# Side-chain swaps in a nanobody against an anti-sigma factor antagonist

The target is an anti-sigma factor antagonist from Streptomyces.

Target sequence: MVGEDGIRMRVEHREAGVAVVTLAGEIDTWNLPTLRESLGLLPDDGVHHLVLDLSGVEFLESGGLSVMIELYRRLHRKGGSLRLAAVPEWLRQVLETTGLEQILPAHFDVPAALAAVPTNPSSA

Starting nanobody, numbered sequentially along the chain: EVQLQASGGGLVQAGGSLRLSCAASRSTIRNGIGGWYRQAPGKQRELVASIFDDDDTLYPDSVKGRFAISRDNAENTVYLQMNSLKPEDTAVYYCNTLDRRLRVFWGQGTQVTVSS

In silico complex, binder last:
């Protein structure tokens, strides 16, 4: 049970189709399936543009990157977007090393990420 | 400790193919991330392929459809298949791996030269 309680997730719906998710703690093998499932509900519930606030993430196992890619692909298939905010420096370096910064734009903070969300509807 | 050994570089005519290999010590590649970068003289190093834990892949547009990354977990090896090579693909190619804890390990570069 220890690993399953190591992450906190909060969802804040802004305007229609836009949500901010704040993640904090440790994303590990034990809690990753729950995180994948919880994030996957958001596109199903009509979220088109998602901002992940990563300011509180203390640890991320490599499978966590796969969850972000899966979420990115689901949102983009529907004409939406996925953006990162407040990425810790250690994780930003990982994103750069793996090339993920090319598809997961990282912004200084949540307000900056929200300002970058497209204001026009996207076609599917 | 991970030690990476890259191989497969060389001289090839335009339109040809090469396969690069990046072998790692056994236990570190099986649930990790693999990647290939290249750097041409006077240019910034750029990603050419990544492969993630679930075998999902990422390619820039410049190589999409021509390059393919793959992994053999039994051999602890990441491959880059390069097809339809062009002179602009000439560069030093570098591999890396990241383990499950996201520790990064680099291989030495291998020269690929594509003649016109």
């Amino acid at each position: 049970m220890v690993g399953e309680d190591g992450i906190r997730m909060r969802v804040e719906h802004r305007e229609a189709g836009v949500a901010v998710v704040t993640l904090a703690g440790e994303i590990d093998t034990w809690n990753l399936p729950t995180l994948r499932e919880s994030l996957g509900l958001l596109p199903d519930d009509g979220v088109h543009h998602l901002v992940l606030d990563l300011s509180g993430v203390e640890f991320l196992e490599s499978g966590g990157l796969s969850v972000m890619i899966e979420l990115y692909r689901r949102l983009h298939r529907k004409g939406g977007s996925l953006r990162l905010a407040a990425v810790p420096e250690w994780l930003r370096q990982v994103l750069e090393t793996t090339g993920l910064e090319q598809i997961l734009p990282a912004h200084f903070d949540v307000p900056a990420a929200l300002a970058a969300v497209p204001t026009n509807p996207s076609s599917a | 400790e991970v030690q990476l050994q890259a191989s497969g570089g060389g001289l090839v005519q335009a339109g040809g193919s090469l396969r690069l290999s990046c072998a790692a010590s056994r236990s570190t590649i099986r649930n990790g991330i693999g990647g290939w970068y290249r750097q041409a003289p006077g240019k910034q190093r750029e990603l050419v392929a990544s492969i993630f834990d679930d075998d999902d892949t990422l390619y820039p547009d410049s190589v999409k459809g021509r390059f393919a990354i793959s992994r053999d977990n039994a051999e602890n090896t990441v491959y880059l298949q390069m097809n339809s090579l062009k002179p602009e693909d000439t560069a030093v190619y570098y591999c890396n791996t990241l383990d499950r804890r996201l520790r990064v390990f680099w291989g030495q570069g291998t020269q690929v030269t594509v003649s016109s």

All structures and binding effects here are computed, not measured, and may be mistaken.

## D to F at position 56, Y to S at 59, D to N at 99

In the binder's CDR2, D56 forms a salt bridge with target R73, while Y59 has no lasting contact. D99 in CDR3 grazes target S62.

These swaps likely favor complex formation, and the mutant becomes the running best. F56 lies against target I69, R73 and I103, and binder D54 takes over the salt bridge. S59 and N99 touch little. Covering hydrophobic surface while keeping R73 paired may explain the gain, though no swap is tested alone.

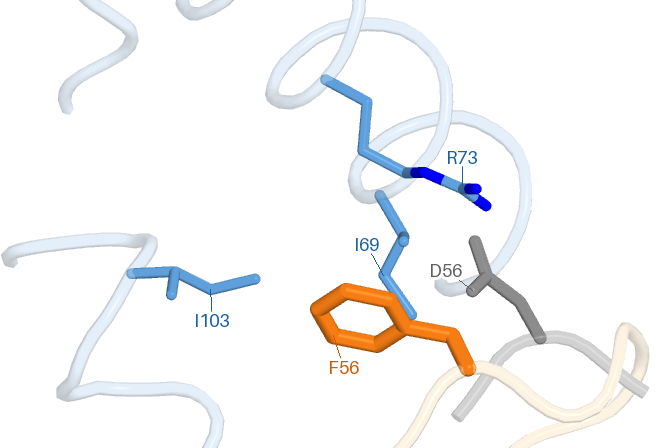
D to F at position 56 beside target I69, R73 and I103, with the old side chain gray, the new one orange and target residues blue. Dashes in these pictures mark polar contacts in a single prediction; a bond that most other predictions lack is treated as absent in the text.

## F to Q at position 52, D to Q at 53, L to M at 102

In CDR2, F52 rests on target I69, T98 and L100, and D53 hydrogen-bonds to target S66. CDR3's L102 meets target L60, S62, L65 and V94.

Once these swaps are adopted, the binder is predicted to bind far more loosely. Q52 keeps only I69, Q53 loses the hydrogen bond, and M102 adds target E61. A flexible amide is probably a poor substitute for a ring on this largely nonpolar patch.

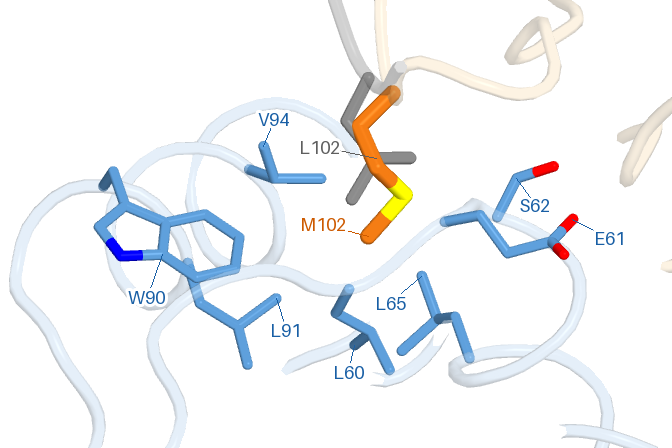
L to M at position 102, with target L60, S62, L65 and V94.

## I to L at position 33, D to S at 53, L to Q at 58

CDR1's I33 brushes target L65 and T98, D53 bonds to target S66, and CDR2's L58 covers target G99 and L100.

For this mutant, predicted association is strongly disfavored relative to the running best. L33 and S53 have no stable contact, and Q58 only grazes target I103. Binder D54 loses its salt bridge and nears the like-charged target E70. Both lost hydrophobic cover and repulsion could contribute.

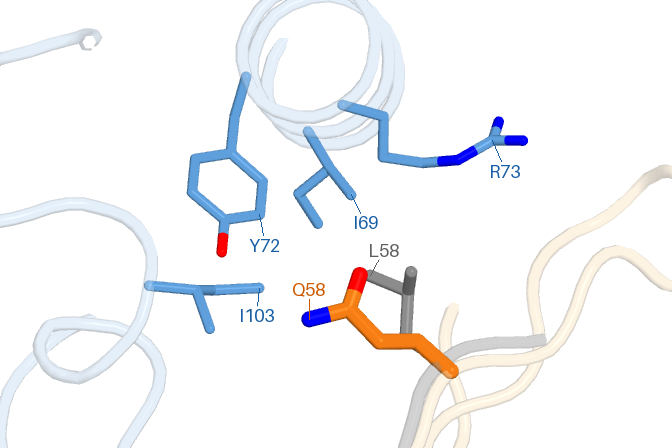
L to Q at position 58 near target I69, R73 and I103, with the old binder overlaid on the new pose.

## I to F at position 29, L to V at 98

I29 in CDR1 makes no persistent contact, while L98 in CDR3 leans on target T98.

The sequence containing these swaps is predicted to bind more tightly and becomes the running best. F29 stays off the target, and V98 only skims target V94 and T98. Elsewhere, binder I33 settles on T98, the backbone of N31 bonds to target S62, and framework Y37 bonds to the target's E96 backbone, although CDR3 gives up contacts with target F59 and L65. The benefit may be indirect, through reseated loops.

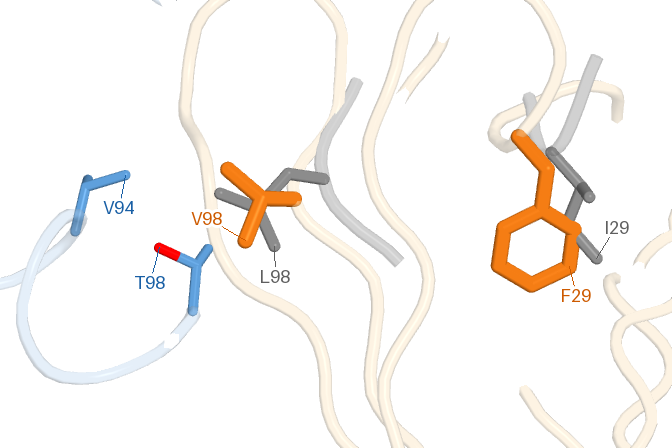
L to V at position 98 and I to F at 29, with target V94 and T98.

## R to N at position 100, L to I at 102

In CDR3, R100 lies along target E61 and shares a backbone hydrogen bond with target S62. L102 touches target L60, E61, S62 and V94.

The mutant's predicted grip loosens. N100 retains the backbone bond but leaves E61, and I102 trades L60 for target L65. Losing a long, positive side chain beside a glutamate may hurt, as may branching closer to the backbone at 102.

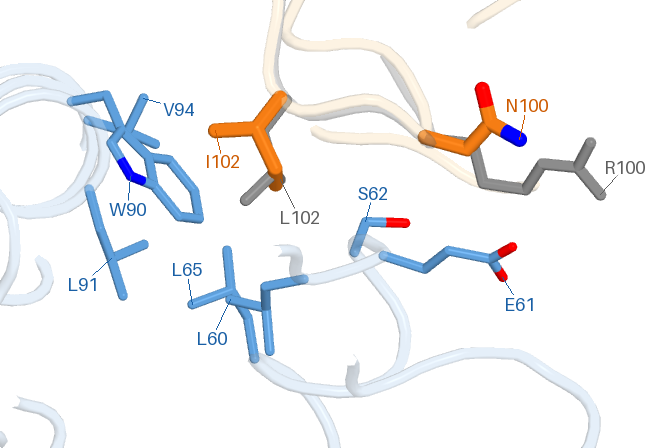
L to I at position 102 and R to N at 100, with target L60, E61, S62 and L65.

## S to L at position 50, N to T at 96, V to L at 104

CDR2's S50 hydrogen-bonds to the target's T98 backbone. In CDR3, N96 grazes target T97 and V104 rests on it.

These swaps likely make a much looser binder than the running best. L50 reaches target L100 but has no hydroxyl for the bond, T96 loses contact, and L104 stays on T97. Binder I33 and F52 both leave T98, suggesting that extra bulk at 50 disturbs its neighbors.

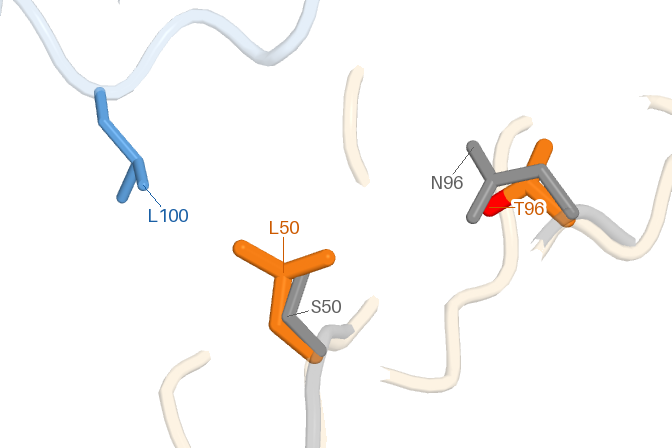
S to L at position 50 and N to T at 96 near target L100, with the old binder overlaid on the new pose.

## G to S at position 32, D to G at 53

CDR1's G32 lightly touches target S62, and D53 bonds to target S66.

This pair likely disfavors complex formation. Neither new residue holds a contact, and binder Y37 loses its bond to target E96. Removing one glycine and introducing another could alter loop shape, but the contacts do not establish the cause.

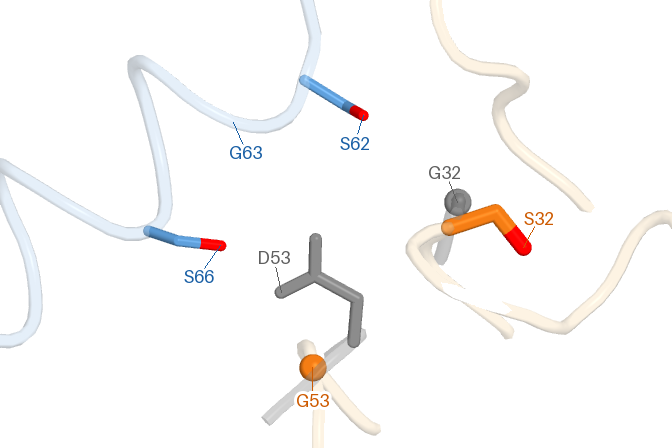
D to G at position 53 and G to S at 32, with target S62, G63 and S66.

## G to R at position 32, F to G at 56, L to I at 102

G32 skims target S62, F56 covers target I69, R73 and I103, and L102 sits between target L60 and V94.

With these swaps adopted, the binder is expected to bind much more loosely. The pose moves, R32 finds no partner, and G56 scarcely reaches R73, while I102 adds target L65. Stripping the ring from position 56 is a plausible contributor.

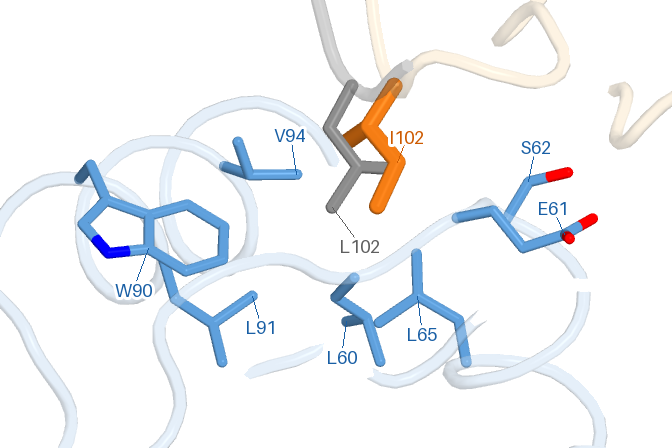
L to I at position 102, with target L60, E61, L65 and V94.

## S to T at position 50, L to I at 102

S50 bonds to the target's T98 backbone, and L102 contacts target L60, E61, S62 and V94.

Predicted association falls far below that of the running best. Yet T50 keeps the bond and adds packing on T98, and I102 keeps the same partners. Apart from binder Y37's lost bond to target E96, the contacts explain little. Both new residues are beta-branched and may fit these sites awkwardly.

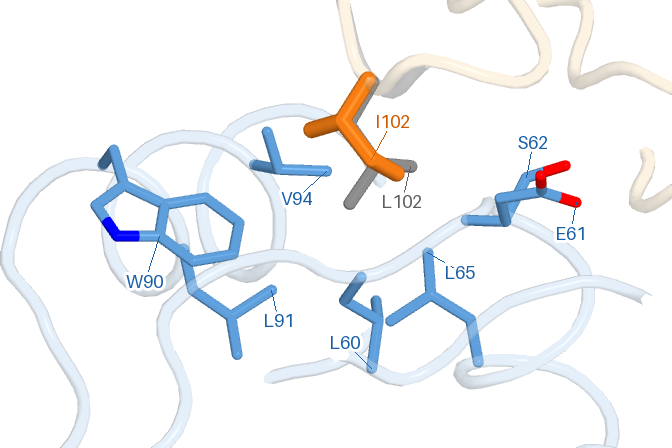
L to I at position 102, with target L60, E61, S62 and V94.

## F to D at position 56, V to L at 104

F56 lies across target I69, R73 and I103, and V104 touches target T97.

This sequence is predicted to bind far more loosely. D56 regains its salt bridge with R73 but abandons both isoleucines, while L104 remains on T97. The charge pair apparently does not replace the nonpolar packing, though L104 may share responsibility.

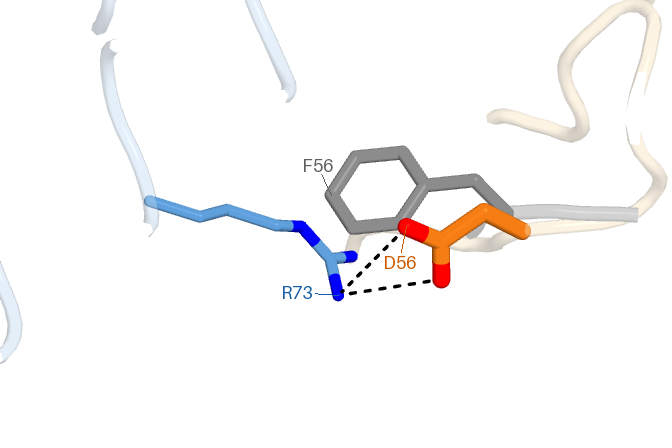
F to D at position 56 beside target R73, with the old binder overlaid on the new pose.

## F to H at position 52, N to G at 96

F52 packs against target I69, T98 and L100, while N96 just reaches target T97.

The computed grip neither tightens nor loosens appreciably, so the running best stands. H52 keeps I69 and L100 but loses T98, and G96 makes no contact. A flat ring seems to supply much of what position 52 needs. Binder Y37's bond to target E96 also disappears, suggesting that it is dispensable.

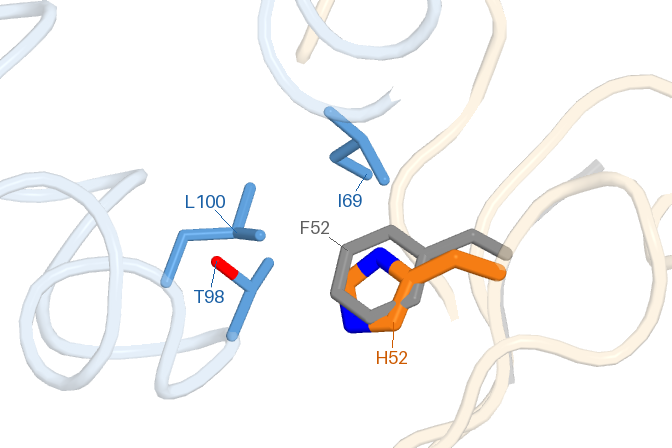
F to H at position 52, with target I69, T98 and L100.

## F to N at position 52, F to S at 56

These CDR2 rings together cover target I69, R73, T98, L100 and I103.

The swaps likely make the binder far looser than the running best. N52 touches target S66 instead, S56 merely brushes R73, and the binder shifts. Small polar side chains presumably leave the hydrophobic patch uncovered.

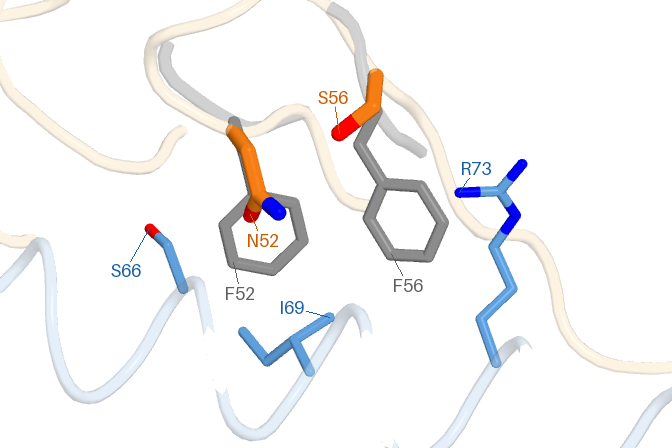
F to N at position 52 and F to S at 56 near target S66, I69 and R73, with the old binder overlaid on the new pose.

## I to L at position 33, F to L at 56, L to V at 102

I33 rests on target T98, F56 on target I69, R73 and I103, and L102 on target L60, E61, S62 and V94.

These swaps likely disfavor complex formation strongly. In an altered pose, L33 moves to S62, L56 exchanges I103 for target E70, and V102 retains only S62. All three remain hydrophobic, so shape and reach appear to matter too.

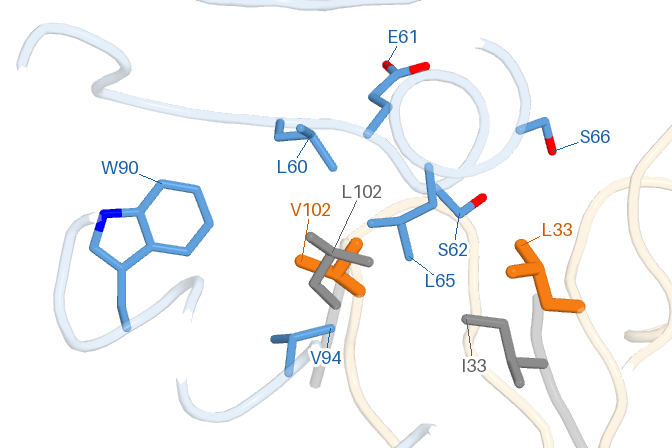
L to V at position 102 and I to L at 33, with target L60, S62 and V94.

## G to N at position 34, F to D at 56, S to Y at 59

CDR1's G34 and CDR2's S59 have no regular partners. F56 contacts target I69, R73 and I103.

Once these swaps are adopted, predicted binding is looser. N34 and Y59 stay clear of the target, and D56 again pairs only with R73. Binder I33 also slips off target T98. The result fits a preference for the ring at 56, without isolating it.

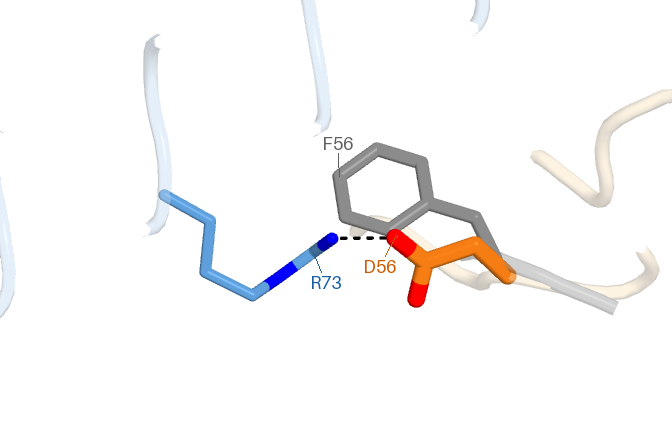
F to D at position 56 beside target R73, with the old binder overlaid on the new pose.

## I to F at position 33, S to E at 50

Both old residues engage target T98, I33 by packing and S50 by a hydrogen bond to its backbone.

For this mutant, modelled association is disfavored relative to the running best. F33 turns to target S62 and L65, and E50 presses on T98 without the bond. A carboxylate cannot donate a hydrogen bond as serine does, which may account for part of the loss.

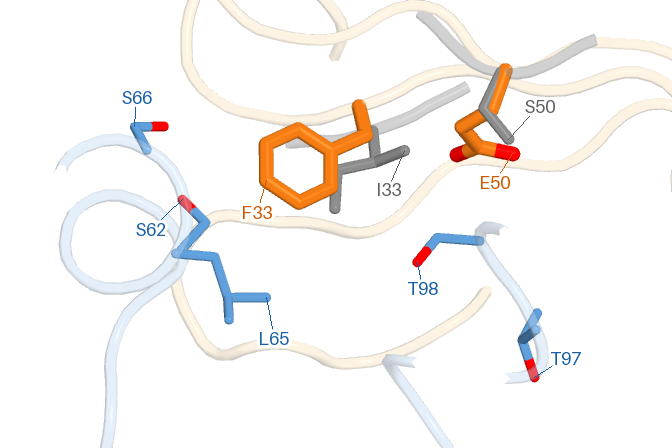
I to F at position 33 and S to E at 50, with target S62, L65 and T98.

## R to L at position 100, L to F at 102

R100 contacts target E61 and the S62 backbone, while L102 touches both residues along with target L60 and V94.

This sequence is expected to bind much more loosely. L100 preserves the old contacts, and F102 adds target L65 and W90, so lost packing is no explanation. The missing positive charge near E61 or crowding by the ring could be responsible.

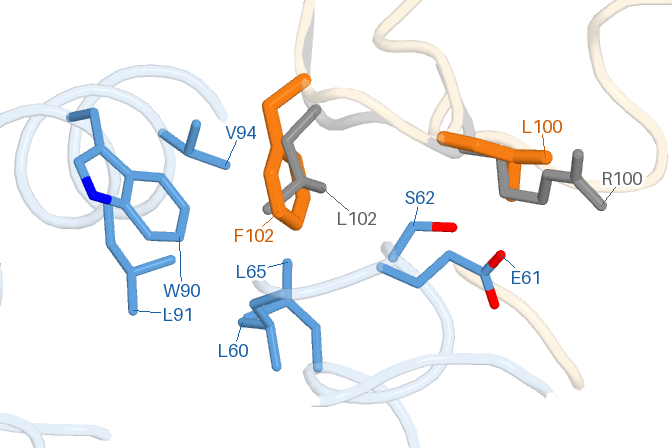
L to F at position 102 and R to L at 100, with target E61, L65, W90 and V94.

## N to D at position 31, D to P at 53, V to T at 104

The backbone of CDR1's N31 bonds to target S62, D53 bonds to target S66, and V104 leans on target T97.

The predicted grip tightens, and this mutant becomes the running best. D31 keeps the backbone bond, while P53 and T104 only brush S66 and T97. The contacts do not explain the gain, though proline may stiffen CDR2 in a useful shape. The S66 hydrogen bond is evidently not essential.

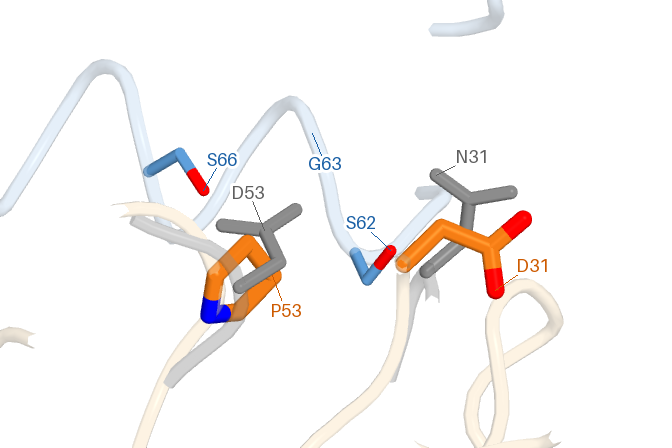
N to D at position 31 and D to P at 53, with target S62, G63 and S66.

## R to Q at position 100, L to Y at 102

R100 now forms a salt bridge with target E61 besides its backbone bond to target S62. L102 still meets target L60, E61, S62 and V94.

These swaps likely make a far looser binder than the running best. Q100 loses both the bridge and the bond, and simply rests on S62. Y102 bonds to the backbone of L60 and E61 and reaches target L65 and W90, but these additions apparently fail to compensate.

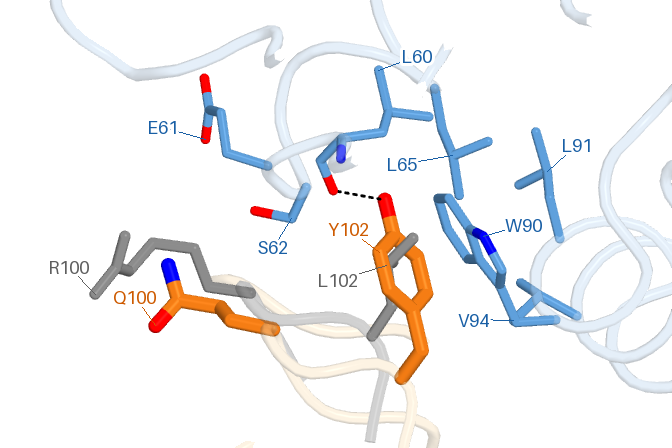
L to Y at position 102 and R to Q at 100, with target L60, E61, L65 and W90.

## The final design and what the target wants

The overall best carries I to F at position 29, N to D at 31, D to P at 53, D to F at 56, Y to S at 59, L to V at 98, D to N at 99 and V to T at 104. It is predicted to bind far better than the starting nanobody, with a confidently modelled interface.

Final sequence: EVQLQASGGGLVQAGGSLRLSCAASRSTFRDGIGGWYRQAPGKQRELVASIFPDDFTLSPDSVKGRFAISRDNAENTVYLQMNSLKPEDTAVYYCNTVNRRLRTFWGQGTQVTVSS

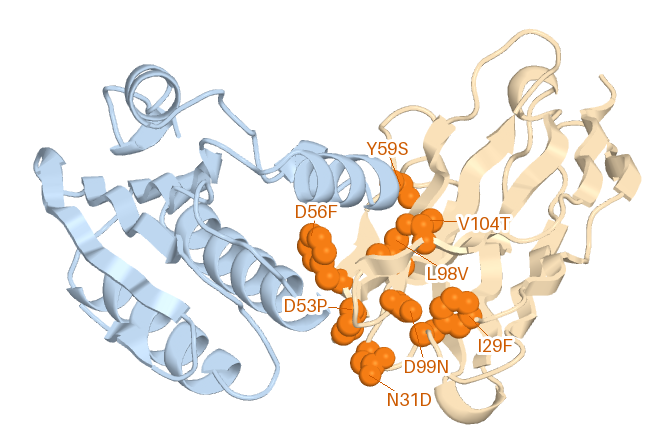
The final complex, with the target pale blue, the binder pale orange and side chains that differ from the start as orange spheres.

Because the swaps come in groups, preferences at single positions are inferences. The predictions favor covering the target's I69, L100 and I103 with binder F52, F56 and L58. Histidine appears tolerable at 52, whereas mutants with non-aromatic residues at 52 or 56, or glutamine at 58, fall behind.

Around target T97 and T98, they favor a small hydrogen-bond donor, S50, alongside binder Y37, I33 and V98. Near target E61 they favor positive charge, with R100 and R101 both forming salt bridges, while the backbones of binder D31 and R100 bond to target S62. Leucine is preferred at 102, against target L60 and V94, as every mutant replacing it fares worse.

The changes to avoid, on these predictions, are enlarging position 50, removing the charge at 100, trading the ring at 56 for a salt bridge, and adding bulk at 102 merely to touch more of the target.